A tryptophan on a β-strand stands out in this binding site on the DUF3892 domain-containing protein from Comamonadaceae. The site also includes an arginine, a short stretch of helix and several aliphatic side chains. The binder is an antibody Fv, with its heavy chain (HC) and light chain (LC) each numbered sequentially.

Target: MTLSVQIHYVNKVPRTDIHHSIKSVGGRNPDGKIWKLDLANAVAKALDATYRFYVSTGGKSVWVSVVKSASGHLYLKTDADSLNVNNLLSLPEFP

Starting Fv: VH: DVKLVESGGGLVKLGGSLKLSCAASGFNFEISLMSWVRQTPEKRLELVAVITATGSTKYYPDTVKGRFTISRDNAQNTLYLQMSSLKSEDTALYYCARQNYYTPNNIDYWGQGTTLTVSS VL: DVVMTQTPLSLPVSLGDQASISCRSSQSVEDPPGQSELHWYLQKPGQSPKLLIYKHSNRASGVPDRFSGSGSGTDFTLKISRVEAEDLGVYFCSQNKDKTATFGGGTKLEIK

Co-folded model of the target and the binder:
């Protein structure tokens, strides 16, 4: 029912509010094809439990949560953002 | 401060129906996975329903599937449990609970509970 | 369903004693591998359960360091180094690897 989905890539925009810096997320399927979801669609899939997103580096995986900013915007954040290695914002841009 | 307040418990005859409510405040209810957990007279804890933040997906153990329906109203910050075809084994203290689904995947806040007693 | 077995069911202690509570699951509660979704709750008399330890060894906010959790795979332990009166109540372990949590039968910590 719920698919665990690895995020490999983010698309960021320069913004004064860092919580709005991610425009879209994406990853590479096993067949090598790239998938992409804009932030709003990724948040919706996380909230309805269609997807459970994670990031993975060096064999370690960290889950991604939906968070609400002080201004009321919903965004994606790793549960271990105090650990820079698995920070969602440190992922590479889309190729 | 997180606050979960259950209401609607009472005494119901076998085969009857009852709807529980839970008023939520102090957190972003609309992005939180919510659940109902009951505590039997023997003090055993049992999860009886889970609902996703949007309300689109619901989970029930086999003991209540087909008889209980969880629902939510995000505009009113309220969680519901509709119970029907009640059995004596449904007698319990019913807790409204906030469930952190991703990690830690746990129930991190519990209300005070509301009591359902099913009598013959 | 993942069955959680707690021992002992009752643990009488004197204040200041060490206490140790065991929790065993019928299958691994790791999700992802290396991270156990095994949690401990304390239900004090007349109160609802409250989160005490999450992911087997992490203390919830405000939990004193006399509480410690350990274990892996299917075998987990909660220890209290020096029991205080505020620690009395019923302790539950729980797994929540999937969307459906299951709970141990509880361990009542009480004064002997």
């Amino acid at each position: 029912m719920t698919l665990s989905v690895q995020i490999h890539y983010v698309n960021k925009v320069p913004r004064t509010d860092i919580h709005h810096s991610i425009k879209s997320v994406g990853g590479r399927n096993p067949d090598g094809k790239i998938w992409k979801l804009d932030l709003a669609n990724a948040v919706a899939k996380a909230l309805d439990a269609t997807y459970r997103f994670y990031v993975s580096t060096g064999g370690k995986s960290v889950w991604v949560s939906v968070v609400k900013s002080a201004s009321g915007h919903l965004y994606l954040k790793t549960d271990a953002d105090s650990l820079n290695v698995n920070n969602l914002l440190s992922l590479p841009e889309f190729p | 401060d997180v606050k979960l307040v259950e209401s609607g418990g009472g005494l119901v005859k076998l085969g009857g129906s009852l709807k529980l409510s839970c008023a939520a405040s102090g957190f972003n209810f609309e992005i939180s996975l919510m659940s109902w957990v009951r505590q039997t007279p023997e003090k055993r804890l049992e999860l009886v329903a889970v609902i996703t933040a949007t309300g689109s997906t619901k989970y029930y153990p086999d003991t209540v599937k087909g008889r209980f329906t969880i629902s939510r109203d995000n505009a009113q910050n309220t969680l519901y449990l509709q119970m029907s075809s009640l059995k004596s084994e449904d007698t319990a203290l019913y807790y409204c609970a906030r469930q952190n689904y991703y990690t830690p995947n746990n129930i991190d806040y519990w209300g005070q509970g509301t009591t359902l007693t099913v009598s013959s | 369903d993942v069955v959680m077995t707690q021992t002992p069911l009752s643990l009488p202690v004197s204040l200041g004693d060490q206490a140790s509570i065991s929790c065993r699951s019928s299958q691994s509660v790791e999700d992802p591998p290396g991270q156990s979704e095994l949690h401990w709750y304390l239900q004090k008399p007349g109160q609802s359960p409250k989160l005490l330890i999450y992911k087997h060894s992490n203390r919830a906010s405000g939990v004193p360091d006399r509480f410690s959790g350990s274990g892996s795979g299917t075998d987990f332990t909660l220890k209290i180094s020096r029991v205080e009166a505020e620690d009395l109540g019923v302790y539950f372990c729980s797994q929540n690897k999937d969307k459906t949590a299951t709970f141990g039968g509880g361990t009542k910590l009480e004064i002997k």

Binder residues carry HC or LC, and unprefixed residues belong to the target. At the start, LC P32 lies against the tryptophan, W63, while LC D31 forms a salt bridge with R52. CDR-H3 also meets both residues, and CDR-H2 follows the helix at L47 and D48. In CDR-H1, HC I31 sits among L47, V66, V67 and L74, and HC E30 pairs with K68.

Each variant is built from and compared with the reference, the best design so far. All structures and effects here are computed predictions, not measurements.

## Variant 1

HC S56→M, HC Y102→W and HC N105→Q leave predicted affinity about the same. The methionine rests on D48 and the glutamine on R52, where their predecessors only graze. The tryptophan gives up tyrosine's hydrogen bond to the A46 backbone, but lies against A46, S65 and V66 and bonds to R52 through its own backbone. The added contact brings no net benefit, so the starting design remains the reference.

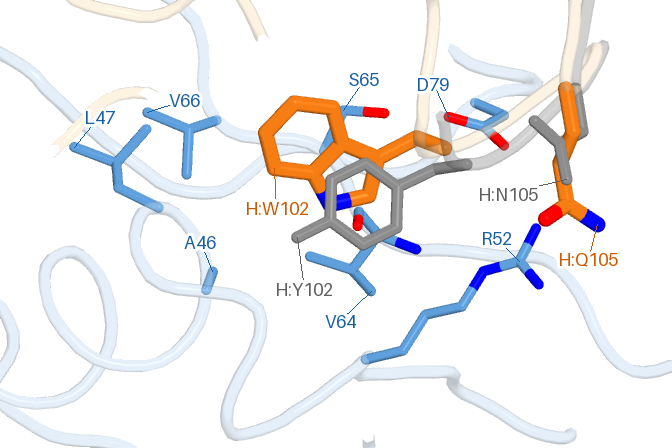
HC Y102→W and HC N105→Q near A46, R52, S65 and V66, with old side chains gray, new ones orange and target residues blue. The close-ups each come from a single predicted structure, whose polar contacts are dashed; some don't hold up in repeat predictions, and the text doesn't count them.

## Variant 2

With HC T54→R and HC T103→E, the predicted effect is negative. The arginine keeps contact with L47 but loses D48, despite their opposite charges. The glutamate leaves W63 and D79 and only brushes S65. Repulsion from D79 is plausible, although the substitutions are not tested separately.

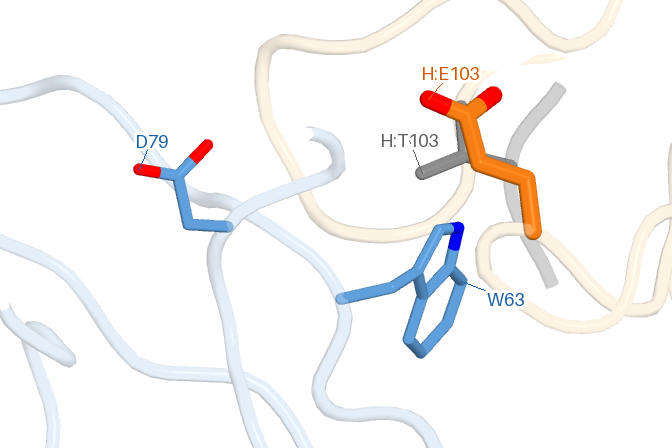
HC T103→E with W63 and D79.

## Variant 3

Combining HC I31→L and HC A53→I is expected to give a much weaker binder. In the reference, HC I31 fits the aliphatic patch, and HC A53 touches L47 and shares a backbone hydrogen bond with it. The variant cannot be placed reliably on the target, so there are no new contacts to interpret. Altered branching or extra bulk may spoil a close fit.

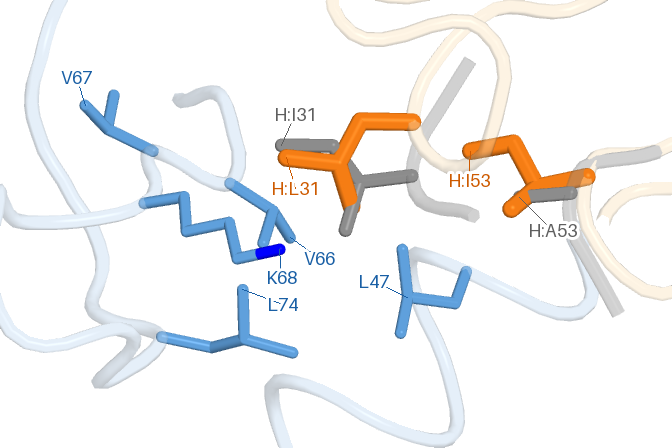
HC I31→L and HC A53→I with L47, V66, V67 and L74.

## Variant 4

Predicted affinity falls with HC Y101→S and LC D31→W. Both positions let go of R52: the serine loses tyrosine's packing and backbone hydrogen bond, and the tryptophan cannot form aspartate's salt bridge. The new indole meets S4, Y54 and W63, which apparently does not make up the loss.

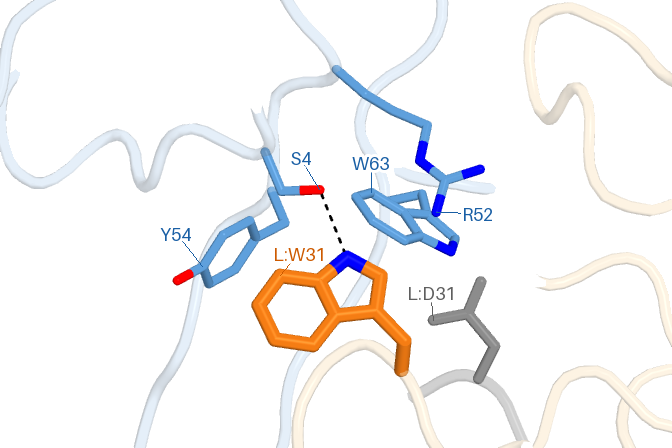
LC D31→W among S4, R52, Y54 and W63.

## Variant 5

After HC N28→D and LC P32→A, the modelled interaction is essentially unchanged. The aspartate lies against K68 as asparagine does, without forming a salt bridge. The alanine loses proline's contact with S61 and W63, perhaps offset by a new hydrogen bond from LC D31 to W63. Neither substitution is kept.

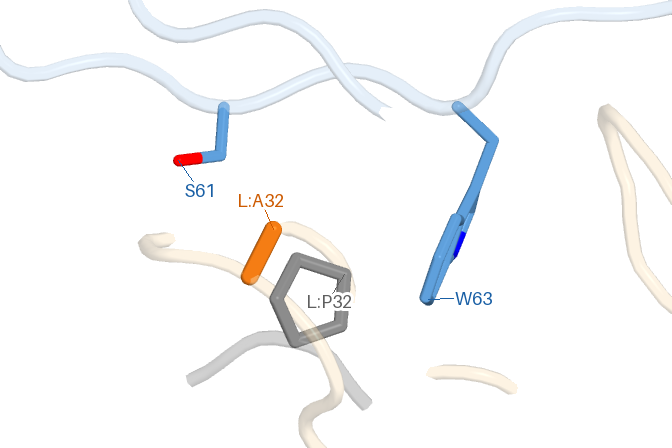
LC P32→A beside S61 and W63.

## Variant 6

Predicted affinity rises with HC T52→S and LC P32→V. The serine maintains contact with D48 without threonine's methyl group, and the branched valine reaches Y54 as well as S61 and W63. Nearby, HC T54 gains a backbone hydrogen bond with L47, HC T57 meets A49, and the LC P33 backbone gains a bond to S61. Both loops may be settling more closely, and both substitutions enter the reference.

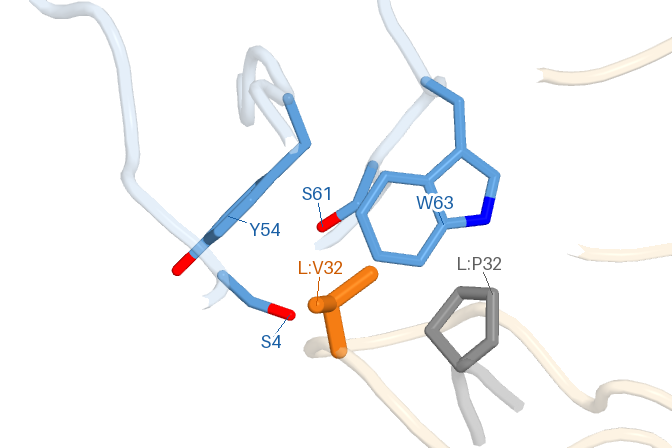
LC P32→V with S4, Y54, S61 and W63.

## Variant 7

HC I31→T with HC T57→F makes the modelled interaction much weaker. The smaller, more polar threonine keeps L47 but loses V66, V67 and L74. The phenylalanine still touches A49 but has no hydroxyl to bond with the D48 backbone. Either loss could be costly, and a new salt bridge from LC E37 to R52 does not rescue the design.

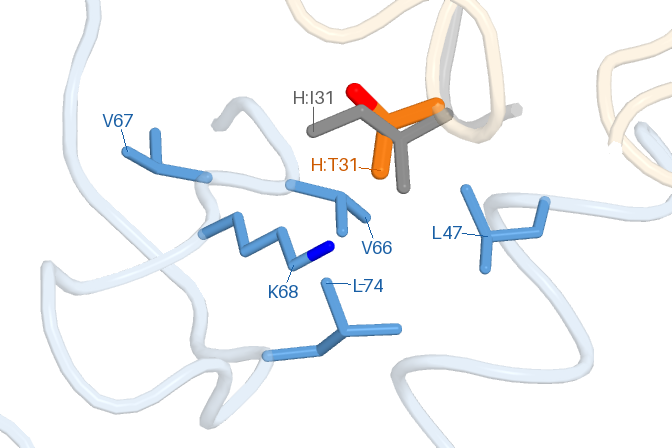
HC I31→T with L47, V66, V67 and L74.

## Variant 8

The variant carrying LC D31→A and LC V32→S is expected to be a weaker binder. Alanine removes the salt bridge to R52 and the contact with W63, while serine retains W63 but no longer reaches Y54 or S61. Charge pairing and nonpolar surface disappear together, so their shares of the cost are unknown.

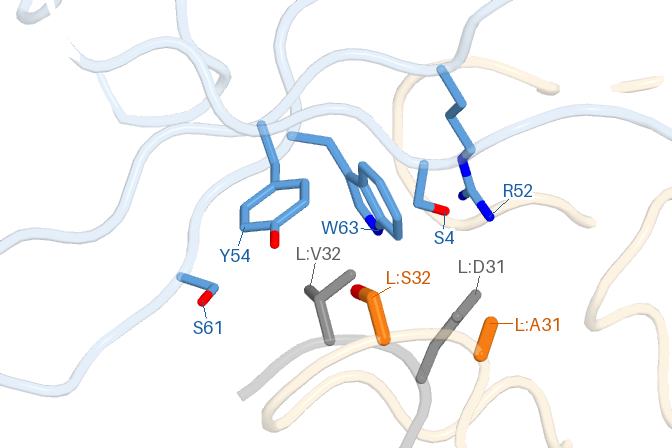
LC D31→A and LC V32→S near R52, Y54, S61 and W63.

## Variant 9

For HC Y101→F and LC P33→I, the predicted effect is positive. The tyrosine only skims S65 in the current reference, whereas phenylalanine lies against T2, A49 and R52, its backbone bonding to R52. The isoleucine trades proline's backbone hydrogen bonds with S61 for packing across Y54, S61, V62 and W63. Better nonpolar coverage at either position could explain the gain, and both substitutions are carried forward.

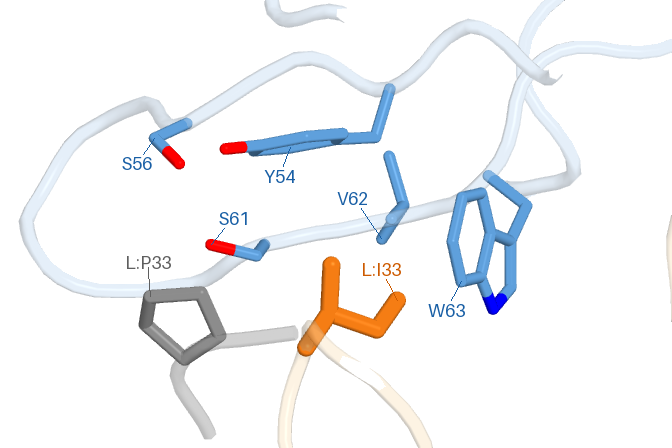
LC P33→I with Y54, S61, V62 and W63.

## Variant 10

LC D31→S and LC I33→R lower predicted affinity. The serine stays against W63 but loses the hydrogen bond to it. The arginine touches Y54 and bonds to S61, yet gives up V62 and W63. A flexible, charged side chain probably suits this largely nonpolar surface less well than isoleucine.

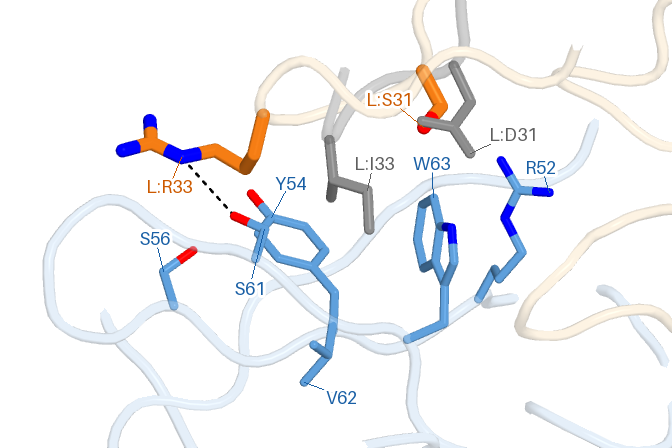
LC D31→S and LC I33→R near R52, Y54, S61, V62 and W63.

## Variant 11

The modelled interaction gets weaker with HC S52→M and HC Y102→M. HC M52 touches A49 in addition to D48. HC M102 keeps S65 and the backbone bond to R52, exchanging V66 for contact with A46 and R52. Elsewhere LC V32 loses Y54, but these contacts do not clearly explain the decline.

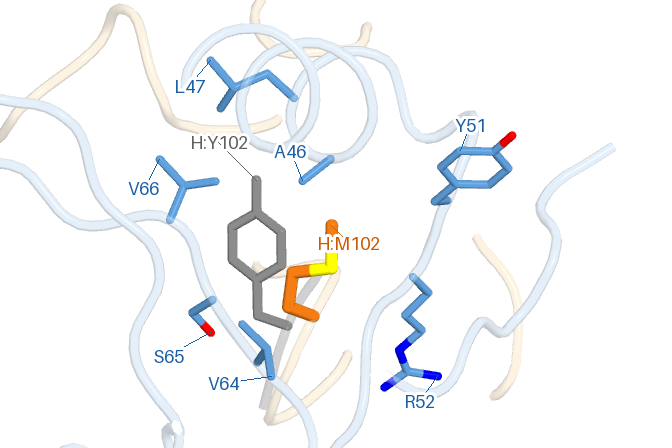
HC Y102→M with A46, R52, S65 and V66.

## Variant 12

Together, HC F101→L, LC I33→V and LC K97→R have a negative predicted effect. The leucine preserves the backbone bond to R52 but loses the ring's packing against T2, A49 and R52. The valine reaches the same residues as isoleucine, and LC R97, like the lysine, hardly meets R52. The missing ring is the most visible candidate, though the smaller valine may contribute.

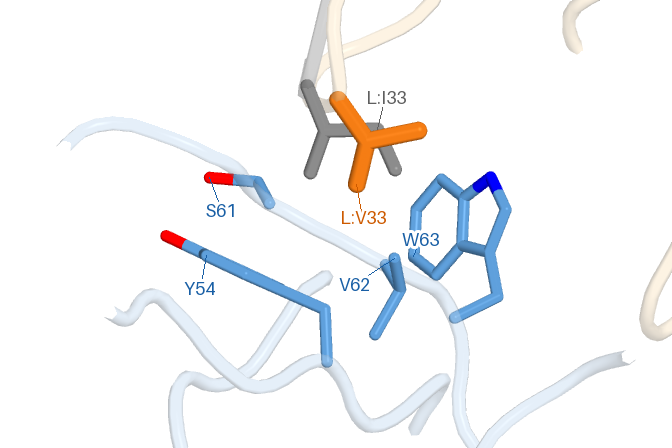
LC I33→V with Y54, S61, V62 and W63.

## Variant 13

Predicted affinity holds roughly steady with HC S56→K, HC Y102→S and LC Q35→E. The lysine comes to rest on D48, and the glutamate loses only glancing contact with S61 and W63. The serine leaves S65 and V66 but keeps the backbone bond to R52. The tyrosine ring may be dispensable here, or the lysine may compensate. The reference stays as it is.

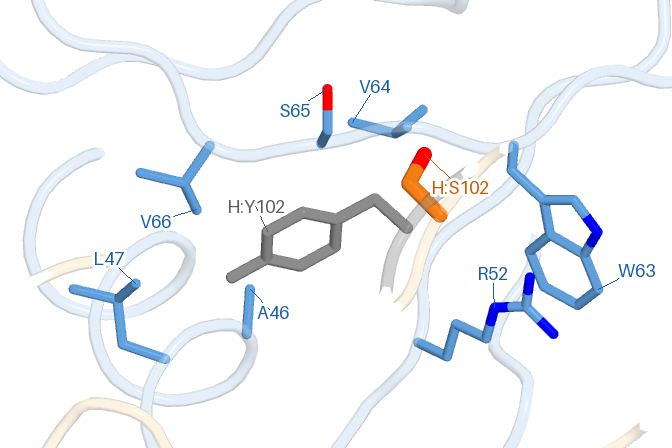
HC Y102→S near R52, S65 and V66.

## Variant 14

With HC L33→F, HC T103→Y and the framework substitution LC Y54→D, the Fv is expected to be a stronger binder. The phenylalanine reaches L47, where leucine only grazes A49. The tyrosine leaves threonine's partner D79 to lie against T2 and hydrogen-bond to its backbone. LC position 54 has no stable target contact before or after.

The rest of CDR-H3 adjusts: HC Y102 meets A49 and HC P104 meets W63, while HC F101 loses T2, and HC F101 and HC Y102 lose their backbone bonds to R52. The reach of the new rings may underlie the gain, but no substitution is isolated. All three join the reference.

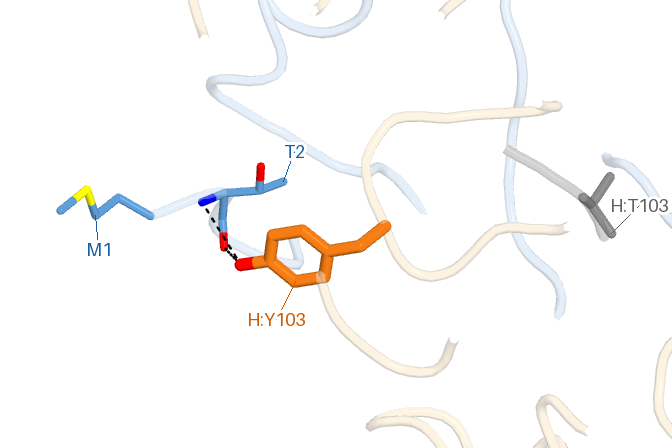
HC T103→Y beside M1 and T2, with the old binder laid onto the new pose.

## Variant 15

HC Y102→S, HC Y103→Q and LC D31→W weaken the modelled interaction. The serine exchanges contact with A49 for a backbone bond to R52, and the glutamine loses T2, only skimming R52 and D79. The tryptophan touches W63 without aspartate's hydrogen bond, and HC F101 comes away from R52. Since HC Y102→S is tolerated in variant 13, the other substitutions seem likelier causes, although the reference has changed since then.

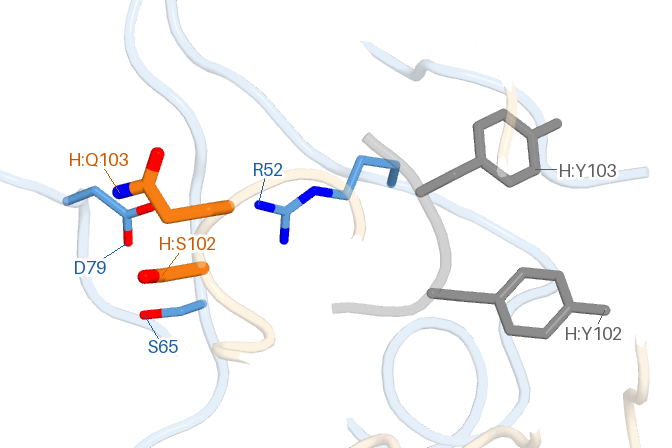
HC Y102→S and HC Y103→Q near R52, S65 and D79, with the old binder laid onto the new pose.

## Variant 16

When HC F101→W is paired with LC I33→F, predicted affinity falls. The tryptophan keeps R52 and adds A46, and the phenylalanine meets the same residues as isoleucine. The losses lie nearby, in the bond from HC Y103 to the T2 backbone and the packing of LC D31 against W63. The larger rings may be displacing their neighbours.

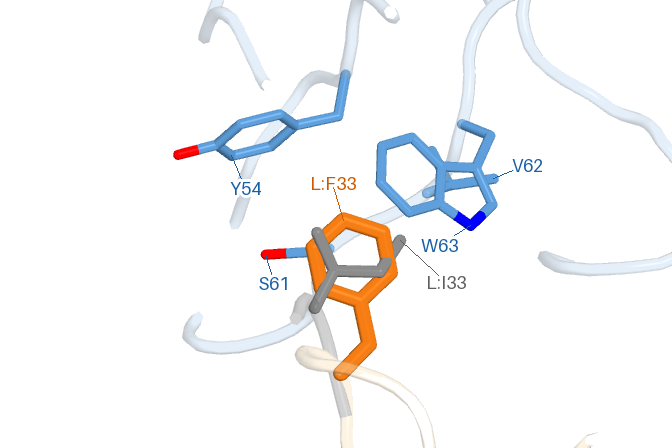
LC I33→F with Y54, S61, V62 and W63.

## Variant 17

The predicted effect of HC S52→E with LC I33→F is strongly negative. Both positions keep their partners, but the glutamate puts a negative charge against D48. HC T54 loses its backbone bond with L47, and HC T57 and HC Y102 leave A49. Variant 16 shares LC I33→F and suffers less, which suggests that the glutamate's charge or length disturbs CDR-H2.

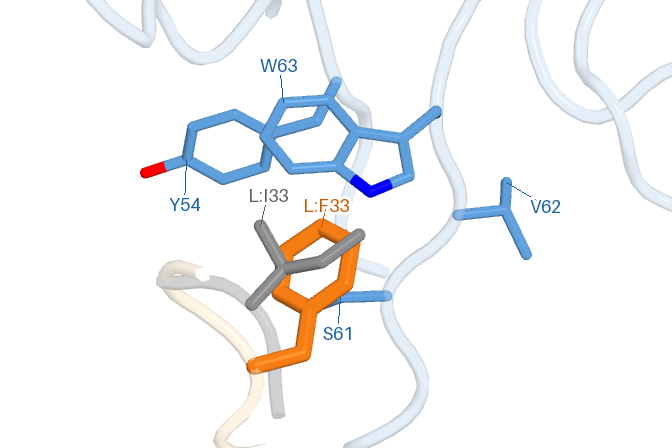
LC I33→F beside Y54, S61, V62 and W63.

## Variant 18

Predicted affinity falls sharply with HC I31→L, HC S52→L and HC S56→L. HC L31 retains L47 and L74 but misses V66 and V67, HC L52 shifts from D48 to A49, and HC L56 makes no lasting contact. HC F33 also loses L47, and HC T54 loses both D48 and its backbone bond with L47. As in variant 3, leucine may be a poor stand-in for isoleucine, and bulk at HC position 52 may again unseat the loop.

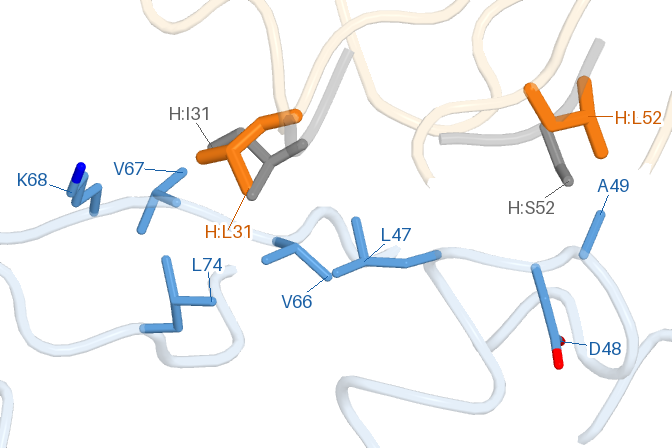
HC I31→L and HC S52→L with L47, D48, A49, V66, V67 and L74.

## The resulting design

Variant 14 is the best design overall and is expected to be a much stronger binder than the start. It carries HC L33→F, HC T52→S, HC Y101→F, HC T103→Y, LC P32→V, LC P33→I and LC Y54→D.

Final Fv: VH: DVKLVESGGGLVKLGGSLKLSCAASGFNFEISFMSWVRQTPEKRLELVAVISATGSTKYYPDTVKGRFTISRDNAQNTLYLQMSSLKSEDTALYYCARQNFYYPNNIDYWGQGTTLTVSS VL: DVVMTQTPLSLPVSLGDQASISCRSSQSVEDVIGQSELHWYLQKPGQSPKLLIDKHSNRASGVPDRFSGSGSGTDFTLKISRVEAEDLGVYFCSQNKDKTATFGGGTKLEIK

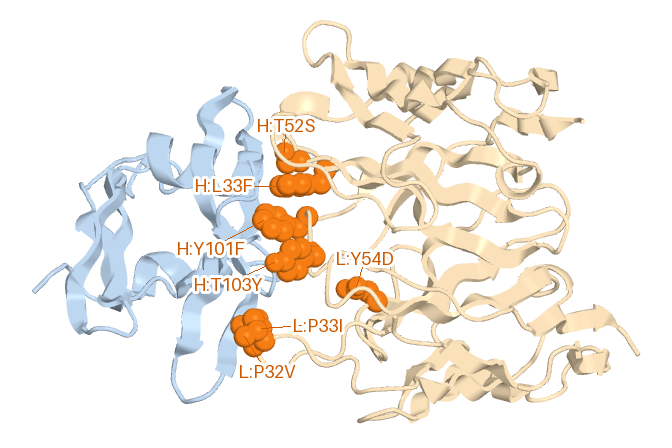
The final complex, with the target pale blue, the binder pale orange and side chains that differ from the start as orange spheres.

## What the target wants

Because the substitutions come in groups, preferences at single positions are inferences. Around the helix, the predictions favor isoleucine at HC 31 for the patch of L47, V66, V67 and L74, with phenylalanine at HC 33 against L47 and the acidic HC E30 paired with K68. They favor small residues in CDR-H2, where HC S52 meets D48 and HC A53, HC T54 and HC T57 hydrogen-bond to the helix backbone.

In CDR-H3, the predictions favor phenylalanine at HC 101 against R52 and tyrosine at HC 103 reaching T2. Around W63, they favor a hydrogen-bonding aspartate at LC 31, followed by branched aliphatic side chains: valine at LC 32 and isoleucine at LC 33. HC 56 and HC 102 tolerate change in some combinations.

The changes to avoid, by these predictions, are leucine or threonine at HC 31, long side chains at HC 52, added bulk at HC 53, HC 54 or HC 57, loss of the LC 31 aspartate, and arginine or phenylalanine at LC 33. Nonpolar contact appears to help most when the side chain fits its patch and leaves the backbone bonds along the helix intact.